Designing a minibinder against a flavodoxin-like protein from Thermotogota

The target is a flavodoxin-like domain-containing protein from Thermotogota, and the binder is a small helical protein of 65 residues.

Target sequence: MKTCILYAGKYGTTEHIAKMIQSKLGNDAVLINLTDQKKPDISAAERVVIGSGVYMGKARKEVRHFCKTRASELSSKRTALYLCCMENVEAEVEKYFQKAFPEAVLSKAIVHRRFPGALVRSQKEGWMTRAMFERMRQTNAERKEPVEQWVAAFVETITR

Starting binder sequence: DEEDMERVRDFYAELAMHVDRHGRRRELEARWSRIQSLAERGASRAEILRAIDDLFDFFRRYYNR

The two are predicted to dock like this:
């Protein structure tokens, strides 16, 4: 089954999750960074995974605009959604999904799941930003969130 | 430098959103103001890192609740 994994992020975590998903799906999965390719051709894809980082409560505009403008096309495909965010309270995370994705897209998605932010080390930032990011990584590690297991469950759900 | 500080400010804003729900934003802001003051004065990296640690020690009390 041909899959497109569409994503947009800021610090590499959203891409990291996309690559983990691709690895479990195999050669039929193609990564598309919506920051680089804003109007991707998904006509051949039977399955579409859409992922975004969340910043100040908002998903990336590239993801929001894509889902709004392509909702009709997405309705004919098997879709799955993810957000990478600092927020960890379930009710608040659900509000992020509702703000990020049109109701038509969200309600028809096979699955939607939050992953933590700050999962990867950024080498491109200045030292103070890296220090903030590392403390957040430490905070996430203390929560012992099983990200690999969550990705595996996400992929199992969409491949049934 | 200036680009680094802007990104740090954006990160702080994310932390502040979470703490605000617990009514403790002012206390987090005090810790943020100290980081800004240290950076403006050209304080050592070690001194600034300790201030960042203090910010995160406070943040964690509310993030993991």
């Amino acid at each position: 089954m041909k899959t497109c994994i569409l994503y947009a992020g800021k610090y590499g975590t959203t891409e990291h999750i996309a690559k983990m998903i691709q690895s479990k799906l195999g050669n039929d999965a193609v990564l598309i960074n919506l920051t680089d390719q804003k109007k991707p051709d998904i006509s051949a894809a039977e399955r579409v995974v859409i992922g975004s980082g969340v910043y100040m409560g908002k998903a990336r505009k590239e993801v929001r605009h894509f889902c709004k403008t392509r909702a009709s096309e997405l309705s004919s495909k098997r879709t799955a959604l993810y957000l990478c965010c600092m927020e960890n309270v379930e009710a608040e995370v659900e509000k992020y999904f509702q703000k990020a994705f049109p109701e038509a897209v969200l309600s028809k998605a096979i699955v939607h799941r939050r992953f933590p932010g700050a999962l990867v080390r950024s080498q491109k930032e200045g030292w103070m930003t890296r220090a903030m990011f590392e403390r957040m990584r430490q905070t996430n590690a203390e929560r012992k969130e099983p990200v690999e297991q969550w990705v595996a469950a996400f992929v199992e759900t969409i491949t049934r | 430098d200036e680009e680094d500080m802007e990104r740090v400010r954006d990160f702080y804003a994310e932390l502040a959103m979470h703490v605000d729900r617990h009514g403790r934003r002012r206390e987090l802001e005090a810790r943020w103001s100290r980081i800004q003051s240290l950076a403006e004065r050209g304080a050592s990296r070690a001194e600034i890192l300790r201030a960042i640690d203090d910010l995160f020690d406070f943040f964690r009390r509310y993030y993991n609740r």

Every structure and binding outcome described here was computed, and none was measured in a laboratory.

The first variant took the starting design as its template and carried four edits: A13L in helix 1, I35Y in helix 2, and L49K and R60L in helix 3. The modelled interface deteriorated sharply, so the template stayed as it was. Binder Arg60 had hydrogen-bonded to the target's Thr139 and to the backbone of its Arg135, whereas Leu60 only packed against Thr139. Lys49 lost most of Leu49's contact with target Trp127. Leu13 still met target Met56, and Tyr35 gained contact with target Met128. Leucine's inability to hydrogen-bond through its side chain may explain part of the loss.

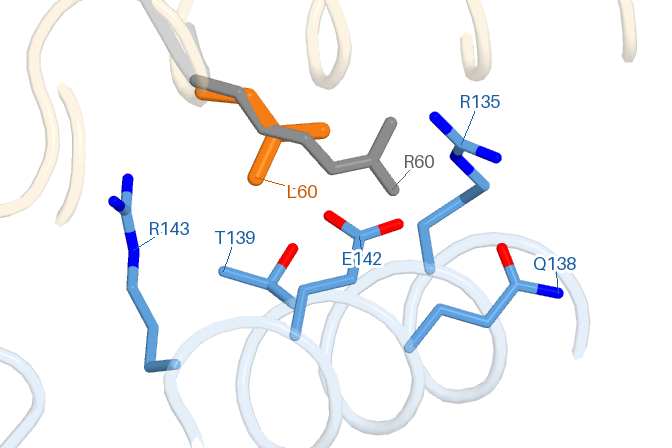
The R60L edit, with the old side chain in gray, the new one in orange, and target residues including Arg135, Thr139 and Glu142 in blue. In every panel, a dashed line is a polar contact in that particular model; the description keeps to bonds found in a majority of the models.

The next variant placed all its edits in helix 3: R45Y, L49E, F56Y and F59W. It came out far behind the template in the prediction, and none of the edits was kept. In the template, binder Arg45 and Leu49 lay against target Trp127, Phe56 against target Met132, Arg135 and Met136, and Phe59 against target Met86 and Met136. The model found no reliable placement for the variant, so its new contacts cannot be read, and the result cannot be traced to any one edit.

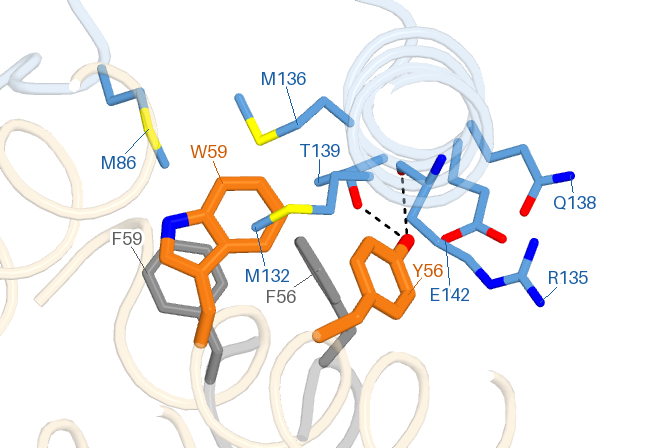
The F56Y and F59W edits beside target residues including Met86, Met132, Arg135 and Met136.

Another variant combined E14S and R21E in helix 1 with L55I and Y63F in helix 3. Again the modelled interface became much worse, and the template was unchanged. Binder Glu14 had hydrogen-bonded to the backbone of target Met56 and packed on Tyr55, Met56 and Met86; Ser14 reached only target Tyr11. Arg21 had formed a salt bridge with target Glu87, but Glu21 held no lasting contact, probably because its charge matches that of Glu87. Ile55 lost Leu55's contact with target Met132. Tyr63 had hydrogen-bonded to the backbone of target Met86 and packed on five target residues, of which Phe63 kept only Met86.

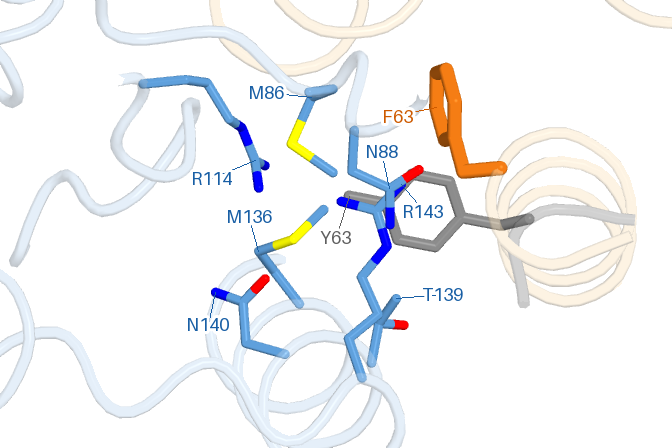
The Y63F edit beside target residues including Met86, Asn88, Met136 and Arg143.

The following variant carried D4E and R21I in helix 1, I35L in helix 2 and L55F in helix 3. It fell far behind in the prediction, leaving the template in place. Glu4 kept the side-chain hydrogen bonds Asp4 had made to the backbone of target Trp127, Met128 and Thr129, but two further hydrogen bonds to Thr129 disappeared. Leu35 gained contact with target Met132, while Phe55 nearly lost it. Ile21 made no steady contact; being uncharged, it could not replace Arg21's salt bridge with target Glu87, which may have contributed.

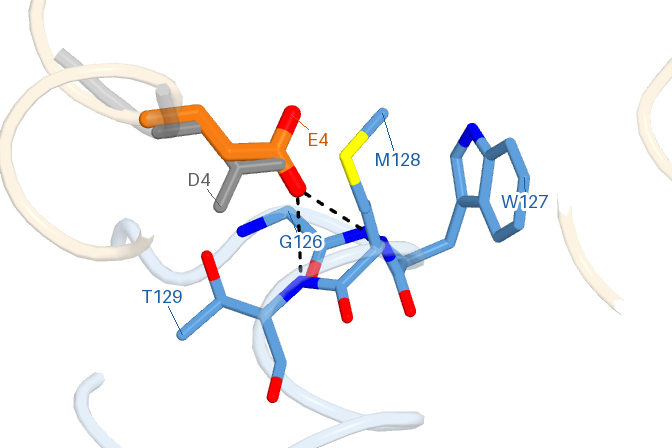
The D4E edit beside target residues Gly126, Trp127, Met128 and Thr129.

Helix 1 then received R7H, E14D and R21D, and helix 3 received Y63F. The modelled interface deteriorated by a wide margin, and no edit was carried forward. His7 replaced Arg7's salt bridge to target Glu125 with a hydrogen bond and still touched Thr129. Asp14 kept the hydrogen bond to the backbone of target Met56 but lost Glu14's packing on Tyr55, Met56 and Met86, perhaps because aspartate is shorter. Asp21 made no lasting contact. Phe63 still packed on target Met86, Thr139 and Arg143, without Tyr63's hydrogen bonds to Met86 and Asn88.

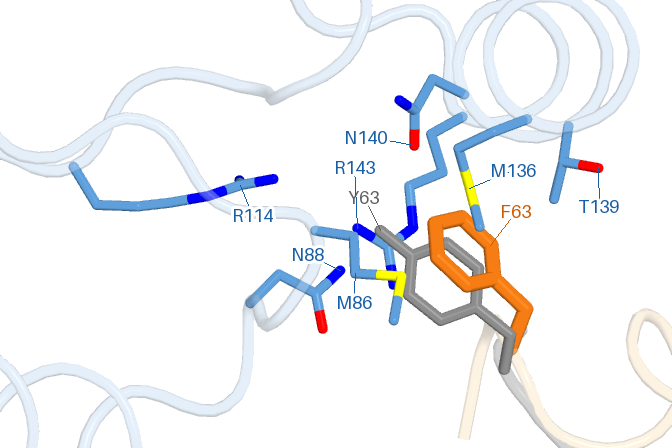
The Y63F edit, in a second setting, beside target residues including Met86, Asn88, Thr139 and Arg143.

A further variant brought Y12L, E14K and L15F in helix 1 together with F56M in helix 3. The prediction put it far behind, and the template did not change. Binder Tyr12 had made only marginal contact with target Met132, but Leu15 packed on target Met86, Phe56 on Met132, Arg135 and Met136, and Glu14 both packed and hydrogen-bonded around Met56. Without a trustworthy pose, the fate of these contacts is unknown. The reversed charge at position 14 is one possible cause among several.

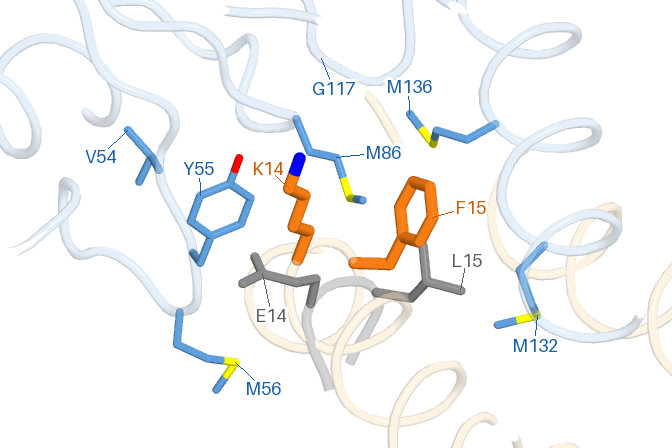
The E14K and L15F edits beside target residues including Tyr55, Met56 and Met86.

The edits D4Y and V8R in helix 1, with I52W and L55Y in helix 3, made up the next variant. Its modelled interface was much worse, and the template held. Asp4 had supplied the hydrogen bonds to target residues 127 to 129. Val8 packed on target Met128, Thr129 and Met132, Ile52 on Met132 and Arg135, and Leu55 on Met132. No dependable pose emerged to show what replaced them. A charged, bulky arginine may fit poorly where small, nonpolar Val8 had sat, but that remains a guess.

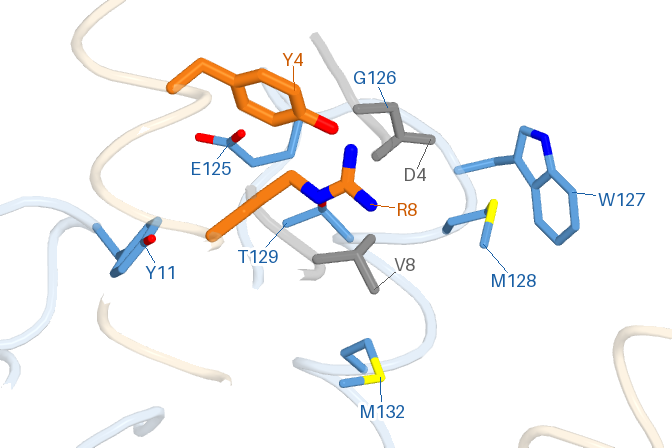
The D4Y and V8R edits beside target residues including Gly126, Trp127, Met128 and Thr129.

One variant paired R21H in helix 1 with R45M, R60D and N64Y in helix 3. It came out far behind, so the template remained. The edits replaced Arg21, the partner of target Glu87; Arg45, which lay on target Trp127; Arg60, which hydrogen-bonded to target Thr139 and the backbone of Arg135; and Asn64, which hydrogen-bonded to target Arg143. The variant's placement was too uncertain to show new contacts, so they cannot account for the result.

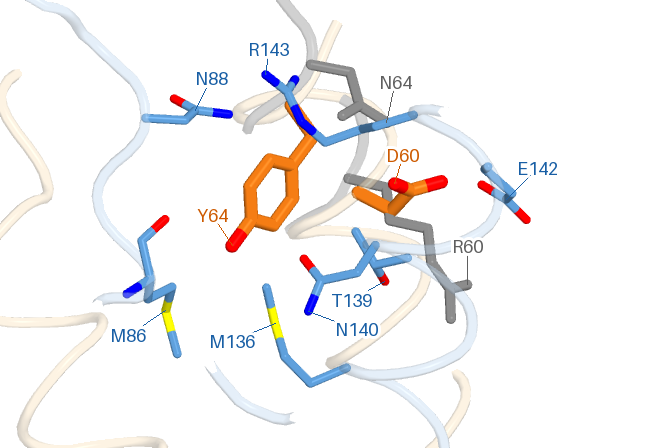
The R60D and N64Y edits beside target residues including Arg135, Thr139, Glu142 and Arg143.

Next came D4A, F11K and A13L in helix 1, with Y63A in helix 3. The modelled interface deteriorated greatly, and the template was retained. Phe11 had packed on target Met86, Met132, Phe133 and Met136, and Ala13 on Met56, while Asp4 and Tyr63 had each both packed and hydrogen-bonded. The model gave no firm pose for the replacements. Lysine's charge probably suits the largely nonpolar surroundings of position 11 poorly, though the other edits may matter as much.

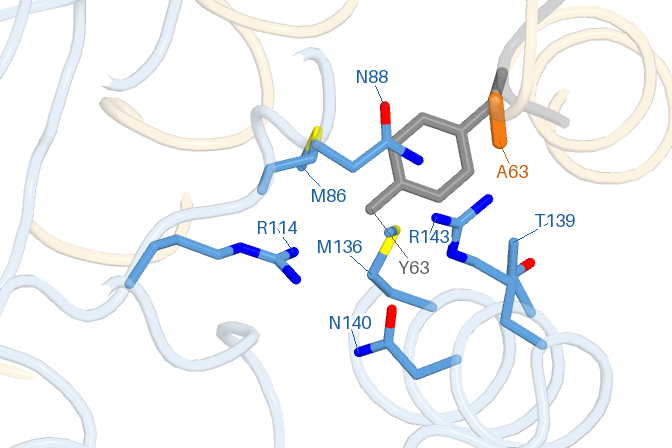
The Y63A edit beside target residues including Met86, Asn88, Met136 and Arg143.

In the variant that followed, R7E in helix 1 joined I48R, L49I and Y63F in helix 3. The prediction placed it well behind the template, which stayed unchanged. Glu7 hydrogen-bonded to target Thr129 and packed there, but gave up Arg7's salt bridge with Glu125. Arg48 and Ile49 still packed on target Trp127, as Ile48 and Leu49 had. The widest loss was at position 63, where Phe63 made only slight contact with target Asn88; the absence of tyrosine's hydroxyl may have contributed.

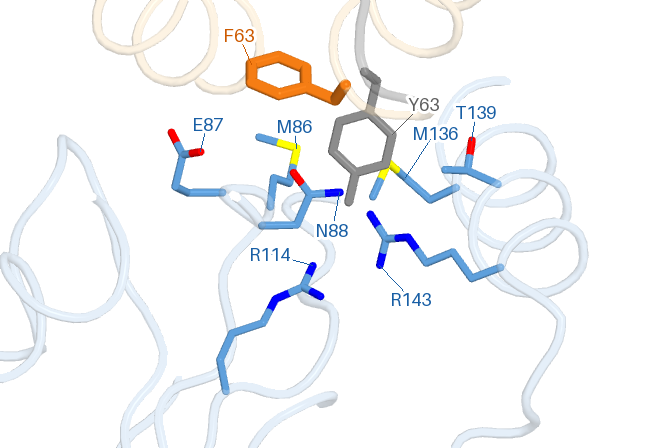
The Y63F edit, in a third setting, beside target residues including Met86, Asn88, Met136 and Arg143.

Helix 1 next took R7N and R21Y, and helix 3 took I52Q and F56Y. Once more the modelled interface was far worse, and nothing was carried forward. Asn7 kept only the packing on target Thr129, and Tyr21 found no steady contact. Gln52 left target Met132 and Arg135 for Met128, where it also hydrogen-bonded to the backbone. Tyr56 gained hydrogen bonds to Thr139 and the backbone of Arg135 but lost Met132. The new hydrogen bonds evidently did not offset the rest, possibly because polar groups suit the methionine-rich surface less well.

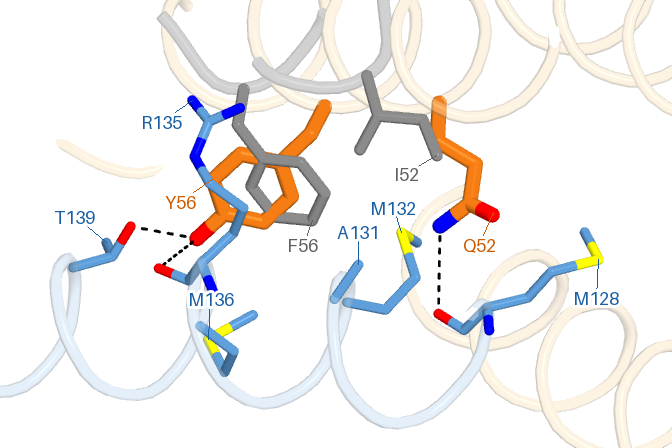
The F56Y and I52Q edits beside target residues including Met128, Met132, Arg135 and Thr139.

The next variant held R7E, D10E and M17F in helix 1 and I52M in helix 3. The modelled interface improved, and all four edits entered the new template. Glu7 exchanged its predecessor's salt bridge with target Glu125 for one with Lys10, and added a hydrogen bond to Tyr11. Glu10, where Asp10 had made little contact, also formed a salt bridge with target Lys10. Phe17 touched target Gly57 as well as Met56. Met52 kept Met132 and Arg135 and added Met128 and Ala131, perhaps because its side chain is long and flexible. No single edit can claim the gain, and R7E had already appeared in a much weaker set.

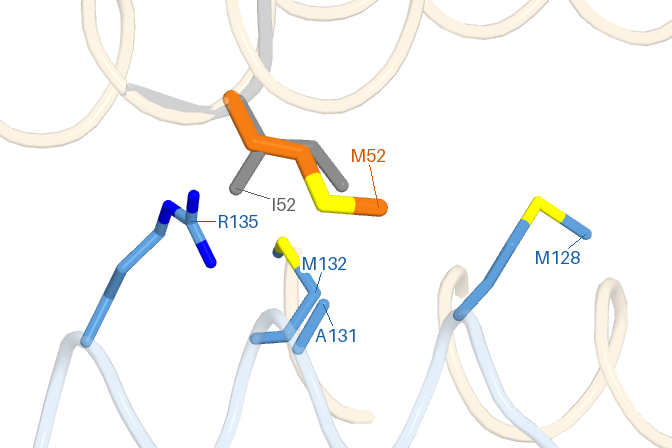
The I52M edit beside target residues Met128, Ala131, Met132 and Arg135.

Building on that template, another variant added H18I in helix 1 and R45E, L49E and R60K in helix 3. It came out ahead in the prediction, and its four edits joined the template. Ile18 packed on target Met86, which His18 had only grazed. Glu45 still lay against Trp127. Glu49 kept Leu49's packing there and added a salt bridge with target Arg135. Lys60 gave up Arg60's hydrogen bond to Thr139 but paired with target Glu142. The new pairs of opposite charges may have helped, though L49E had also been part of a failed set.

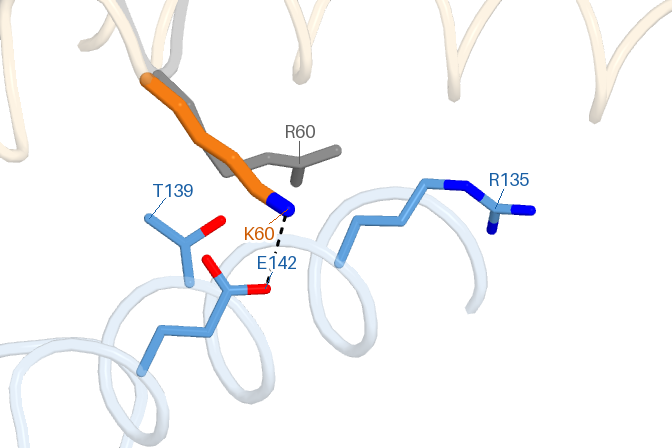
The R60K edit beside target residues Arg135, Thr139 and Glu142.

The new template was then tested with E10I, F11M and F17M in helix 1 and E49D in helix 3. The prediction hardly moved, and the template was kept. Ile10 lost the salt bridge with target Lys10 but packed on Met56. Met11 gave up target Met86, gained Thr129 and kept Met132, Phe133 and Met136. Met17 lost Tyr96 but held Met56 and Gly57. Asp49 kept its salt bridge with Arg135 without the packing on Trp127. These gains and losses may roughly cancel.

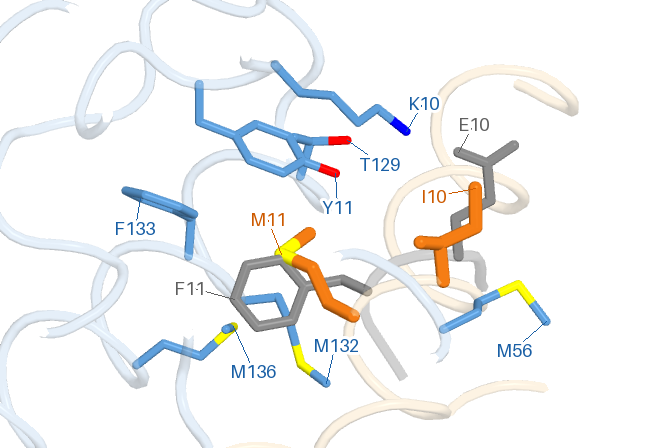
The F11M and E10I edits beside target residues including Lys10, Met56, Met132 and Met136.

A different set followed: E10L and F17S in helix 1, F56Y and Y63F in helix 3. The modelled interface deteriorated strongly, and the template was unaltered. Leu10 kept packing on target Tyr55 but lost the salt bridge with Lys10. Ser17 hydrogen-bonded to target Tyr96 but no longer packed on Met56 or Gly57. Tyr56 retained its packing and gained a hydrogen bond to the backbone of Met132. Phe63, lacking a hydroxyl, lost the hydrogen bonds to target Asn140 and the backbone of Met86, a likely contributor.

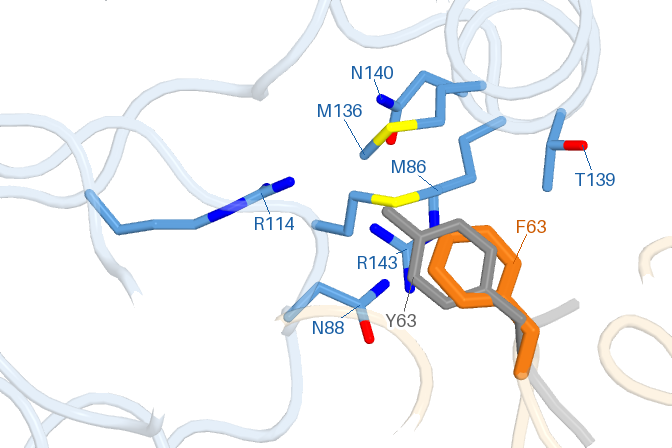
The Y63F edit, on the newer template, beside target residues including Met86, Asn88, Asn140 and Arg143.

E10A in helix 1 was next combined with M52F, F59L and K60Y in helix 3. This variant fell far behind, and the template remained in use. It replaced Glu10 and Lys60, which paired with target Lys10 and Glu142, along with Met52, which spanned Met128, Ala131, Met132 and Arg135, and Phe59, which packed on Met136. The pose was not dependable enough to reveal the new contacts. Phenylalanine is stiffer than methionine and may fit less easily at position 52, but the contacts cannot confirm it.

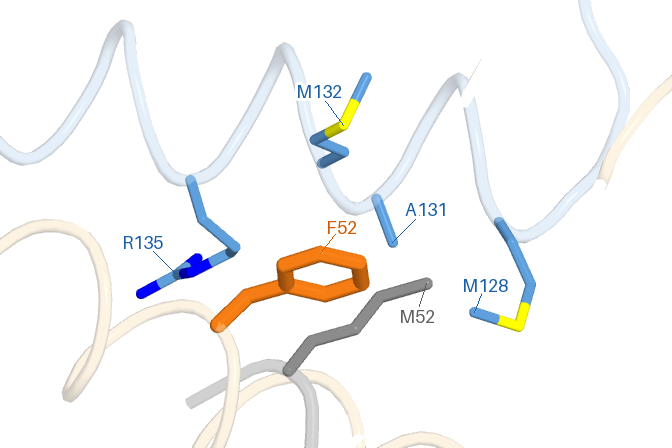
The M52F edit beside target residues Met128, Ala131, Met132 and Arg135.

Another variant joined R21M in helix 1 to I48V, E49D and K60L in helix 3. The modelled interface was much worse, and none of the edits was adopted. Val48 kept target Trp127 and gained Met128. Asp49 preserved the salt bridge with Arg135 but not the packing on Trp127. Met21 made no lasting contact, and Leu60 kept only Thr139. Losing the positive charges that faced target Glu87 and Glu142 is a plausible reason, especially as E49D had earlier been part of a set that broke even.

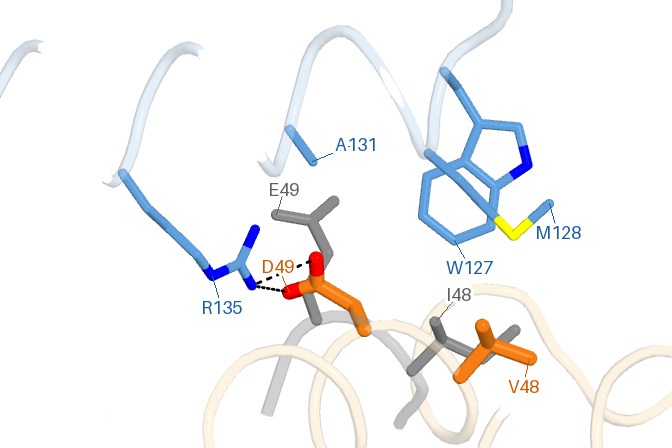
The E49D and I48V edits beside target residues Trp127, Met128, Ala131 and Arg135.

D4Y in helix 1, I35Y in helix 2, and E45M and I48Q in helix 3 formed the next variant. It came out far behind in the prediction, and the template stood. Tyr4 hydrogen-bonded to the backbone of target Met128 but lost Asp4's other hydrogen bonds, to Trp127 and Thr129. Tyr35 packed on target Met128, and Met45 stayed against Trp127. Gln48 exchanged Ile48's packing on Trp127 for a hydrogen bond. The thinner hydrogen bonding at position 4 may be the main cost, although four edits changed together.

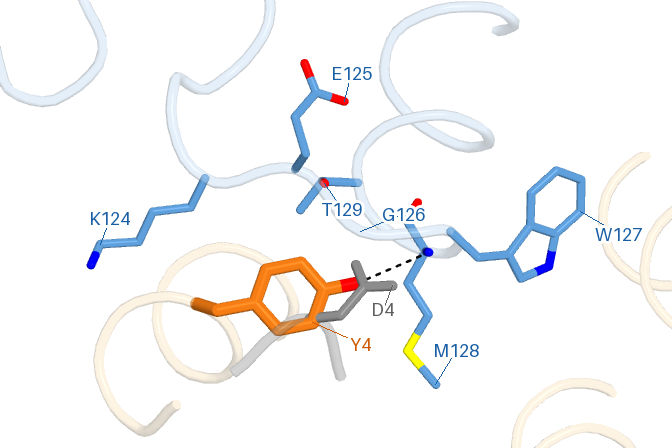
The D4Y edit beside target residues including Glu125, Gly126, Met128 and Thr129.

The best design overall was therefore the template carrying R7E, D10E, M17F, H18I, R45E, L49E, I52M and R60K, which was predicted to bind better than the starting design.

Final binder sequence: DEEDMEEVREFYAELAFIVDRHGRRRELEARWSRIQSLAERGASEAEIERAMDDLFDFFKRYYNR

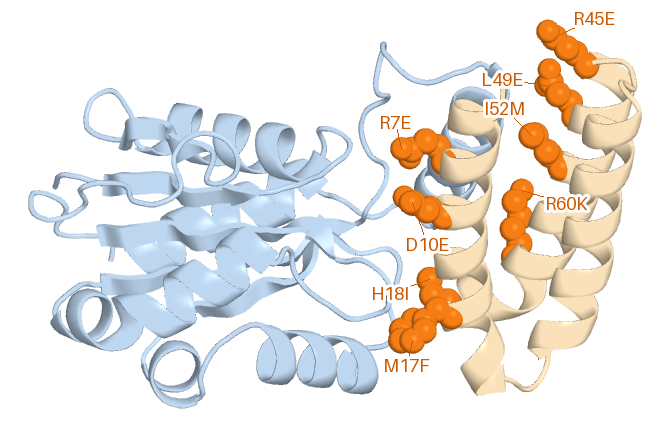
The whole final complex, with the target in pale blue, the binder in pale orange, and the side chains that differ from the start as orange spheres.

Because edits always came in groups, what this target wants can be stated only as what the predictions favor. They favor keeping Asp4, Glu14, Arg21 and Tyr63 on the binder. Every set that replaced one of them did much worse, even when the substitute was as similar as glutamate for Asp4, aspartate for Glu14 or phenylalanine for Tyr63. Asp4 and Glu14 hydrogen-bond to the target's backbone, Arg21 pairs with Glu87, and Tyr63 combines an aromatic ring with a hydrogen-bonding hydroxyl.

The target's methionine-rich surface calls for nonpolar side chains. Phe56 and Phe59 were never replaced without a large loss. Position 11 appears to accept phenylalanine or methionine, as does position 17, while position 52 did best with flexible methionine. Ile48 and Leu55 are also safest left alone.

Charge seems to help where it faces its opposite: an acid at position 49 near target Arg135, lysine at position 60 near Glu142, and glutamate at positions 7 and 10 near Lys10. The evidence is softer here, since R7E and L49E also appeared in failed sets, and isoleucine at position 10 was part of a set that broke even.

The substitutions to avoid are those that remove the positive charge at position 21 or 60, strip the hydroxyl from Tyr63, or put a charge at position 8 or 11. A new hydrogen bond should not be assumed to repay lost packing.